# Design review: a nanobody against L-threonylcarbamoyladenylate synthase

Target, L-threonylcarbamoyladenylate synthase from Erysipelothrix sp.: MITQIISPTQTQVITNLLKEGKLVALPTDTVYGLACIANSEEAIHNLRVAKNRPDEKAFAYVVNSLEKIESVCQLSDRDRELINKHLPGPITFIFNKKSNDVIVNESQLDTLAIRIPDHPLLLEVLAQMEIGIYLPSANISGQSPATDSGEVLNQLNQRIDAIVEGQSFNQIASTIIDATGSTLKLLREGPIPLSAFTGEAHER

Starting nanobody, numbered sequentially along the chain: QVQLVESGGGLVRTGGSLRLSCAASGSTSGILTTKWYRQAPGLQREWIATIILYSSPWYASSVEGRFTGSRENEETVYLYLNNLEPEDTAVYYCEVRLPYQKVSYWGQGTQVTVSS

Folding the sequences together gives this model.
Amino acid sequence: MITQIISPTQTQVITNLLKEGKLVALPTDTVYGLACIANSEEAIHNLRVAKNRPDEKAFAYVVNSLEKIESVCQLSDRDRELINKHLPGPITFIFNKKSNDVIVNESQLDTLAIRIPDHPLLLEVLAQMEIGIYLPSANISGQSPATDSGEVLNQLNQRIDAIVEGQSFNQIASTIIDATGSTLKLLREGPIPLSAFTGEAHER
Amino acid sequence: QVQLVESGGGLVRTGGSLRLSCAASGSTSGILTTKWYRQAPGLQREWIATIILYSSPWYASSVEGRFTGSRENEETVYLYLNNLEPEDTAVYYCEVRLPYQKVSYWGQGTQVTVSS
Repeated sequence: MITQIISPTQTQVITNLLKEGKLVALPTDTVYGLACIANSEEAIHNLRVAKNRPDEKAFAYVVNSLEKIESVCQLSDRDRELINKHLPGPITFIFNKKSNDVIVNESQLDTLAIRIPDHPLLLEVLAQMEIGIYLPSANISGQSPATDSGEVLNQLNQRIDAIVEGQSFNQIASTIIDATGSTLKLLREGPIPLSAFTGEAHER
Repeated sequence: QVQLVESGGGLVRTGGSLRLSCAASGSTSGILTTKWYRQAPGLQREWIATIILYSSPWYASSVEGRFTGSRENEETVYLYLNNLEPEDTAVYYCEVRLPYQKVSYWGQGTQVTVSS
């Protein structure tokens, strides 16, 4: 396998690779991500192989709009308020999943990790796609997430189809909030602390 | 540092229209998302619109179909208020976050008053 290096200005090339089920490493508003289109079983399998990641571990589903979240998630009024106040941003929310086949759900989970990234390249690419992407961190499982294209190359060369040149906006992966129950639960601390949500989960 | 100034508020009759603007200054490079809020007297601040690069804006149900947001550039965002009702009377604020910062920037607000 040959790993291509692509300019971040080549957004149509990046979009076409993702639509073809290819693996593309991309800068994000947190760490570098390794992307595949979320409706291709083959692409998702190749993503797991590239990362040496166990089949049971779920990936975040990444989109650019509330409408795309609603197509795959069963959202309460509280959930919509969280999305409207905090996304785009360096936050992953776990919501209850709709029972449909819009995206591939390998682990047959009742929940889905959702994010809208605050990054210009990702917003432009996602706007050209009807289906979002799975976007775990760009690293071999157990290693530190990459934060620039050089680190991606060091870990993932000849394991993925393309690397977009650049640098992530941050060094820390997203905050993960479990919003599936009546109370919010912090699963991973990232750039935004849990306290930002408890004061904003009520009418403010 | 980013500073925001809302403008375009005023007194208007029911059914009237206004154009609000959110003008950013300072280190404005990289602004992708601007959000609009309003606060009526005695009420909590209410989110009303998100204006995001490359996607259509999305709106609170209370204003959808009447309000339209647009982004002119990194520094200037508009909110067009149409078919205004007395219930739309509030101070209107814009908020901006930069992707690499943990803090939001807010303007001081612009008053909209809708008379019968």

None of these binders has been made or assayed, so structures and outcomes alike are predictions.

## 1. p.Ser55Asn

Ser55, in the binder's CDR2, only grazes target Asn64. With asparagine here, predicted affinity is lower, and the starting design remains the incumbent. Asn55 gains a hydrogen bond to the backbone of Asn64, which may not repay the cost of ordering and desolvating an amide.

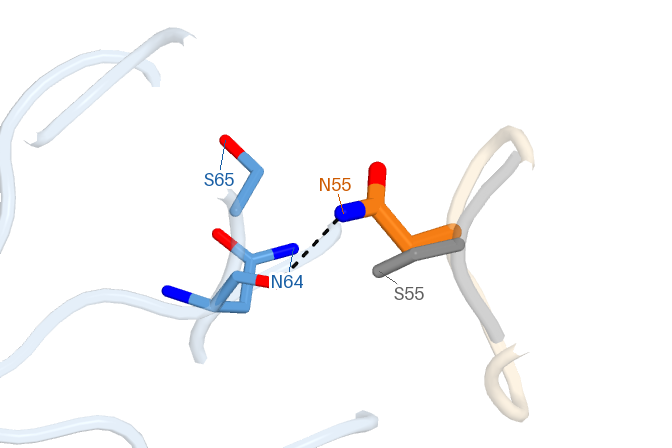
The p.Ser55Asn change beside target Asn64 and Ser65, with the old side chain gray, the new one orange and target residues blue. Throughout, dashed lines are the polar contacts of just the one model drawn; some don't hold up in repeat predictions, and the text doesn't count them.

## 2. p.Leu98Tyr

Leu98 in CDR3 has a marginal contact with target Asp118. The tyrosine variant is less likely to bind, by the model, and is set aside. Tyr98 finds no lasting partner on the target, so its ring may add bulk that the loop must accommodate for no return.

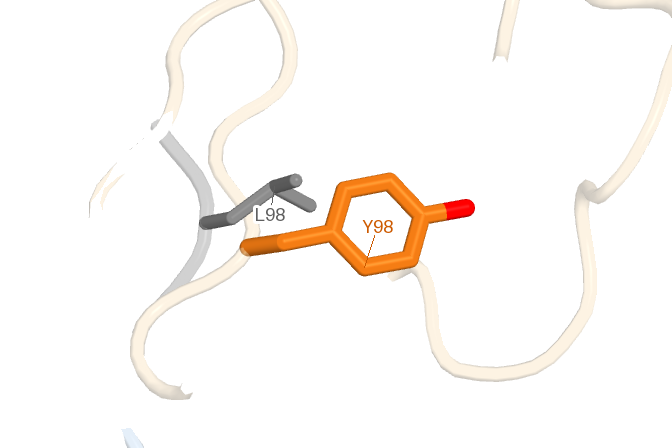
The p.Leu98Tyr change, with no target residue near enough to show.

## 3. p.Ser55Gly + p.Lys102Ile

This variant pairs a change at Ser55, which brushes target Asn64, with one at CDR3 Lys102, which rests against target Pro191. Predicted affinity is higher, and both changes enter the incumbent. Gly55 still only brushes Asn64, while Ile102 lies against target Ile192. A hydrophobic pairing of isoleucines is a plausible benefit, but neither change is tried alone, so neither can take the credit.

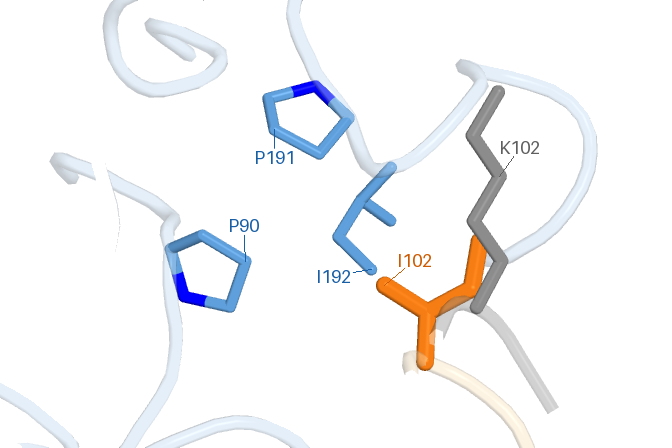
The p.Lys102Ile change near target Pro90, Pro191 and Ile192.

## 4. p.Leu32Lys

Leu32 in CDR1 nestles among target Asp118, His119, Pro120 and Leu123. By the model, lysine makes the nanobody far less likely to bind, and leucine stays. No reliable bound arrangement emerges. Although Asp118 offers an opposite charge, the site probably needs a nonpolar side chain against Pro120 and Leu123, where burying a charge would be costly.

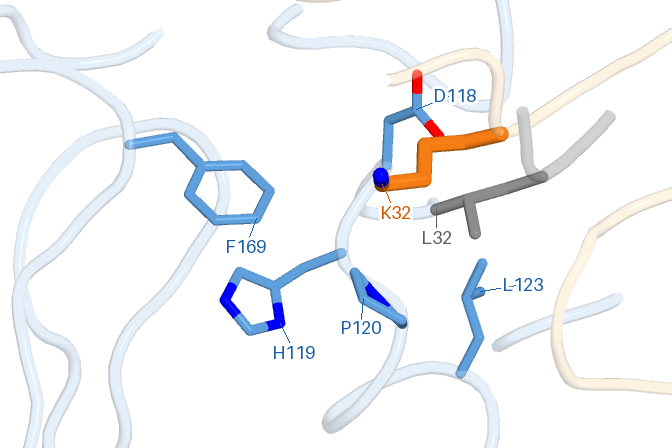
The p.Leu32Lys change among target Asp118, His119, Pro120, Leu123 and Phe169.

## 5. p.Pro99Arg

Pro99 in CDR3 sits against target Asp118 and Phe169. Arginine lowers predicted affinity and is not kept. Arg99 meets target Pro120 instead, as do binder Tyr54 and Tyr100. Binder Arg97 gains a salt bridge to Asp118, while binder Ile52 loses target Leu123. The new contacts apparently fail to make up for proline's fit or its restraint on the loop.

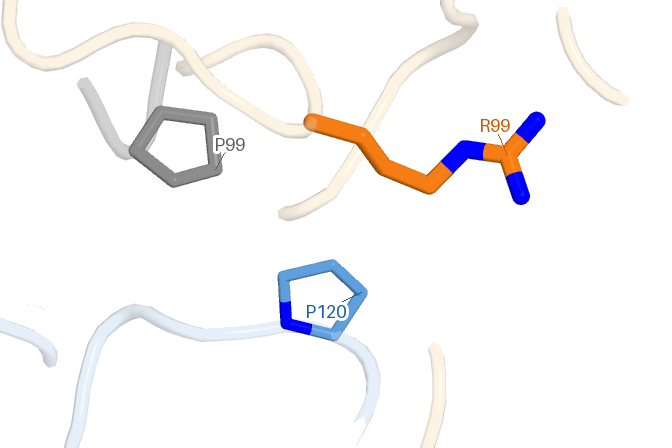
The p.Pro99Arg change beside target Pro120, with the old binder superposed on the new pose.

## 6. p.Leu98Pro

Proline replaces binder Leu98, which lies just within reach of target Asp118. Predicted affinity is essentially unchanged, and the incumbent keeps leucine. Pro98 makes no persistent target contact. Since tyrosine also gives up that light touch, its penalty more likely comes from the ring than from the lost contact.

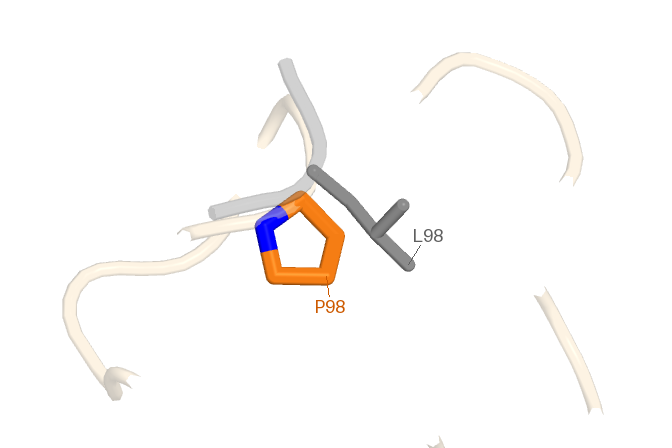
The p.Leu98Pro change, with no target residue in drawing range.

## 7. p.Pro99Tyr

An aromatic ring takes the place of binder Pro99, the partner of target Asp118 and Phe169. The model rates this variant less likely to bind, so proline remains. Like arginine, Tyr99 contacts target Pro120, and binder Arg97 settles against Asp118 with a salt bridge. A similar shift from such different side chains suggests that the loss of proline is what matters.

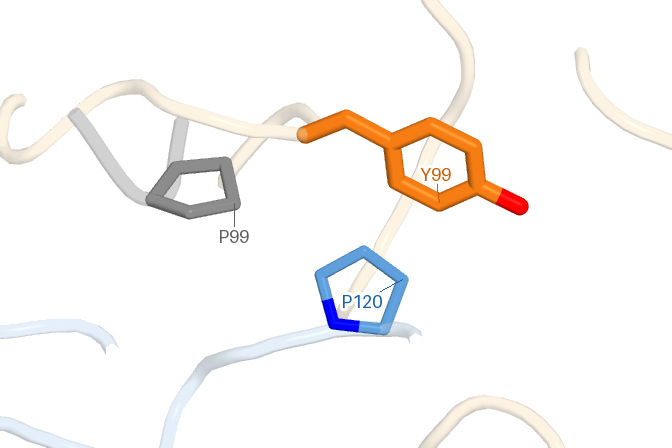
The p.Pro99Tyr change beside target Pro120, with the old binder overlaid on the new pose.

## 8. p.Lys35Leu

Lys35 in CDR1 donates hydrogen bonds to the backbone of target Asn84, Lys85 and Leu87. Predicted affinity is far lower with leucine, and the incumbent stands. The variant cannot be placed on the target with confidence. Lysine's ammonium group probably caps carbonyls exposed at the end of a target helix, which a hydrocarbon side chain cannot do.

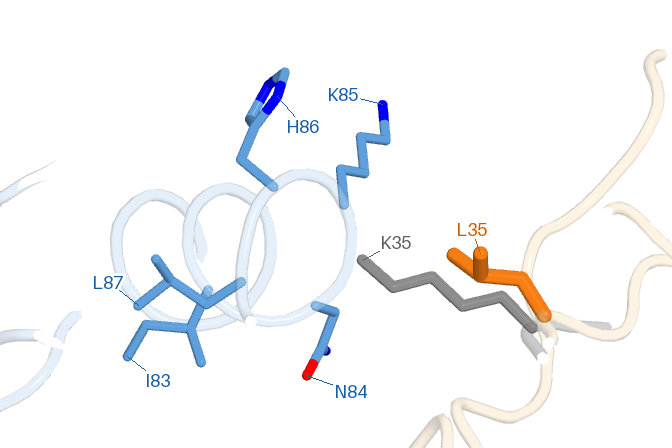
The p.Lys35Leu change facing target Ile83 through Leu87.

## 9. p.Ile102Asp

Binder Ile102 leans on target Ile192. With aspartate, the nanobody is less likely to bind, by the model, and isoleucine is retained. Asp102 still reaches Ile192, but binder Ile52 loses its contact with target Leu123. A carboxylate is probably a poor match for this nonpolar, proline-rich patch.

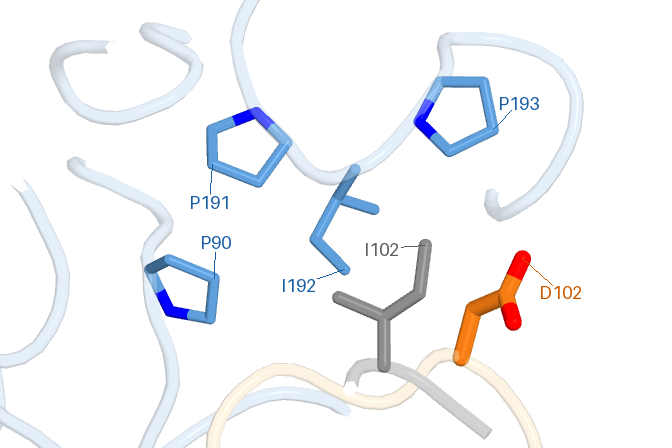
The p.Ile102Asp change near target Pro90, Pro191, Ile192 and Pro193.

## 10. p.Lys35Trp

Tryptophan replaces binder Lys35, the hydrogen-bond donor to the target backbone at Asn84, Lys85 and Leu87. The result is much lower predicted affinity, and lysine stays. As with leucine, there is no trustworthy pose to inspect. The indole can donate a hydrogen bond, but it is bulky and neutral, and presumably cannot stand in for a slender, charged side chain.

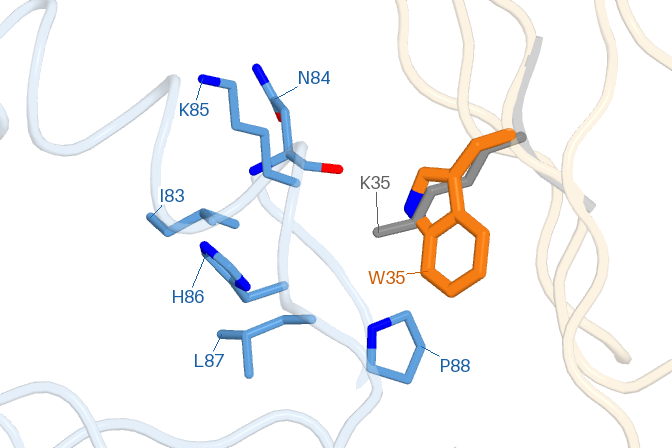
The p.Lys35Trp change by target Ile83 through Pro88, with the variant superposed on the earlier design's pose.

## 11. p.Thr50Arg + p.Ile52Leu

In CDR2, Thr50 skims target Asn84, and Ile52 fits against target Pro88 and Leu123. The model finds the double variant far less likely to bind, and neither change is carried forward. Its placement on the target is uncertain. Arginine may crowd the interface, or leucine's different branching may spoil the fit, but the effects cannot be separated.

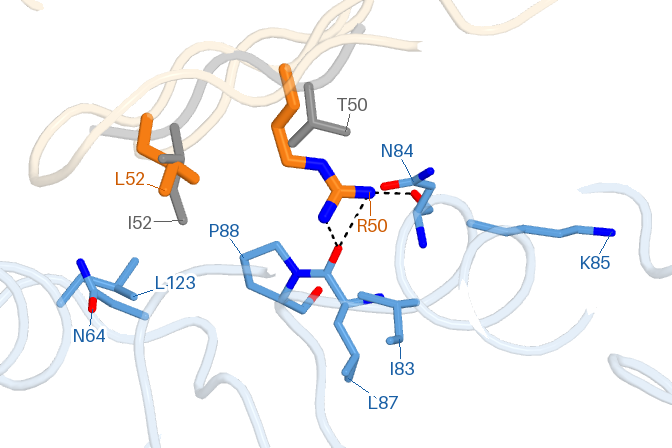
The p.Thr50Arg + p.Ile52Leu changes, with nearby target residues including Asn84, Pro88 and Leu123.

## 12. p.Ser56Thr

Ser56 in CDR2 has no stable contact with the target. Threonine gives higher predicted affinity, and this variant becomes the incumbent. Thr56 has no stable contact either, so the contacts do not explain the gain. Its branched side chain might help set the loop's shape.

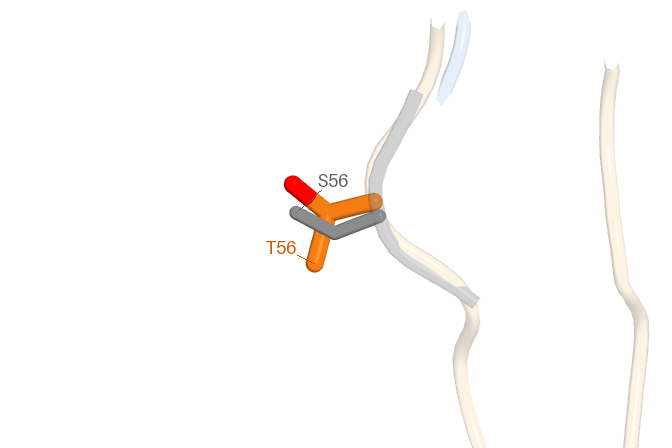
The p.Ser56Thr change, with no target residue close enough to appear.

## 13. p.Gly55Gln

Binder Gly55 makes only glancing contact with target Asn64. Predicted affinity is lower with glutamine, so glycine is kept. Gln55 hydrogen-bonds to the backbone and side chain of Asn64 and lies against both it and target Ser65. Binder Arg97 also trades a backbone hydrogen bond at target Lys85 for one at Pro88. As with asparagine, fixing an amide here may cost more than its bonds return.

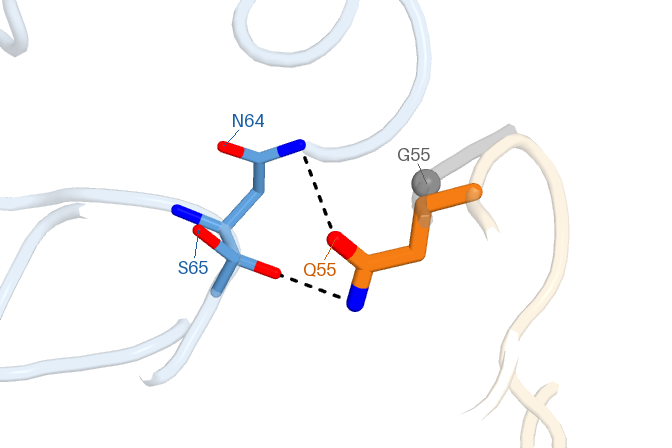
The p.Gly55Gln change beside target Asn64 and Ser65.

## 14. p.Pro99Ile + p.Ile102Arg

Within CDR3, Pro99 contacts target Asp118 and Phe169, and Ile102 contacts target Ile192. Changing both makes binding far less likely, by the model, and the incumbent is unchanged. Ile99 touches target Pro120 and Phe169, while Arg102 hydrogen-bonds to the backbone of target Pro191.

Binder Ile52 shifts from target Leu123 to Asn64, to which the backbone of binder Tyr54 now bonds. Binder Lys35 and Arg97 lose their bonds to the target backbone at Leu87 and Lys85, respectively. The whole interface seems to be disturbed, though either change could be responsible.

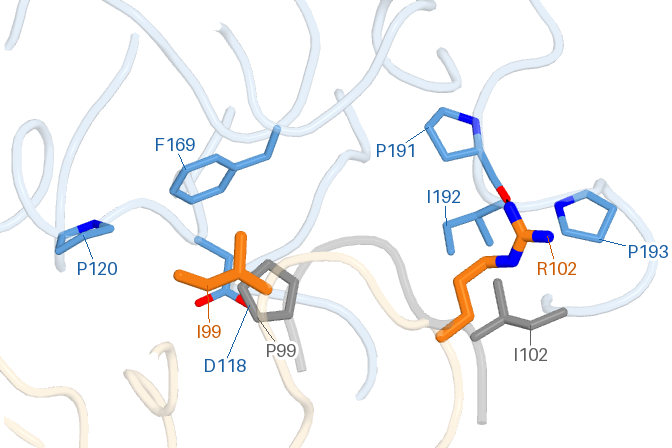
The p.Pro99Ile + p.Ile102Arg changes near target Asp118, Pro120, Phe169 and Pro191 through Pro193.

## 15. p.Gln101Glu

Gln101 in CDR3 does not engage the target consistently. With glutamate, the nanobody is more likely to bind, by the model, and the change joins the incumbent. Glu101 also lacks a steady partner, so direct contacts offer no explanation. Because the side chains are similar in shape, an electrostatic effect is possible.

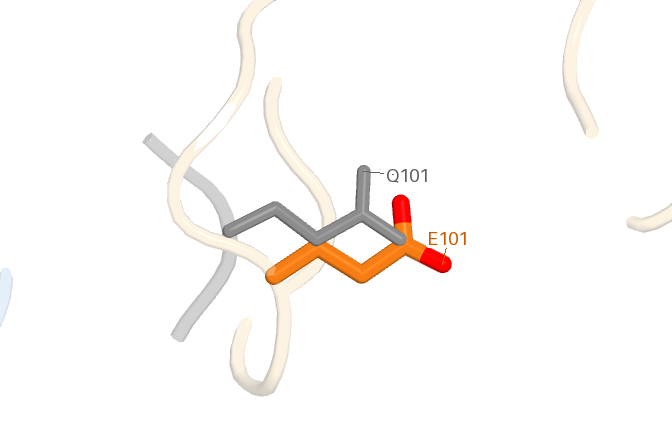
The p.Gln101Glu change, with no target residue near enough to draw.

## What the predictions favor

The best design carries p.Ser55Gly + p.Ser56Thr + p.Gln101Glu + p.Lys102Ile. Its predicted affinity is far higher than that of the starting nanobody, and its interface is modelled with confidence.

Its sequence: QVQLVESGGGLVRTGGSLRLSCAASGSTSGILTTKWYRQAPGLQREWIATIILYGTPWYASSVEGRFTGSRENEETVYLYLNNLEPEDTAVYYCEVRLPYEIVSYWGQGTQVTVSS

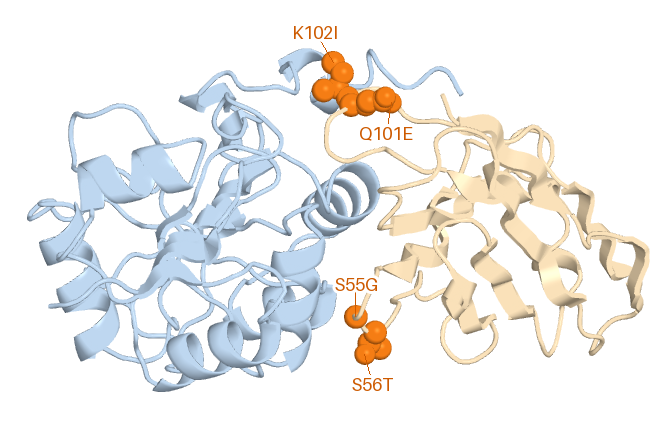
The whole final complex, with the target pale blue, the binder pale orange and side chains that differ from the start as orange spheres.

The predictions favor a charged anchor within a largely nonpolar interface. Binder Lys35 bonds to the target backbone at Asn84, Lys85 and Leu87, while binder Leu32 covers target Asp118 through Pro120 and Leu123. These positions have the strongest support from single changes. In CDR3, the model prefers proline at 99 against target Asp118 and Phe169, and isoleucine over aspartate at 102, beside target Pro191 and Ile192.

Other contacts come from binder residues never changed alone, so their preferences are less certain. Thr33 meets target Pro88, Trp47 meets target Asn84, and Ile52 spans target Pro88 and Leu123. Tyr54 rests on target Leu123 and Glu124. Trp58 lies against target Ser65, Leu66 and Ile116 and hydrogen-bonds to Asn84.

Away from the main contacts, the predictions favor a small residue at binder position 55, threonine at 56 and glutamate at 101. They disfavor lysine at 32, hydrophobic replacements at 35, amides at 55, tyrosine at 98 and large side chains at 99. An added hydrogen bond or salt bridge is a poor guide here, since several variants gain one and still have lower predicted affinity.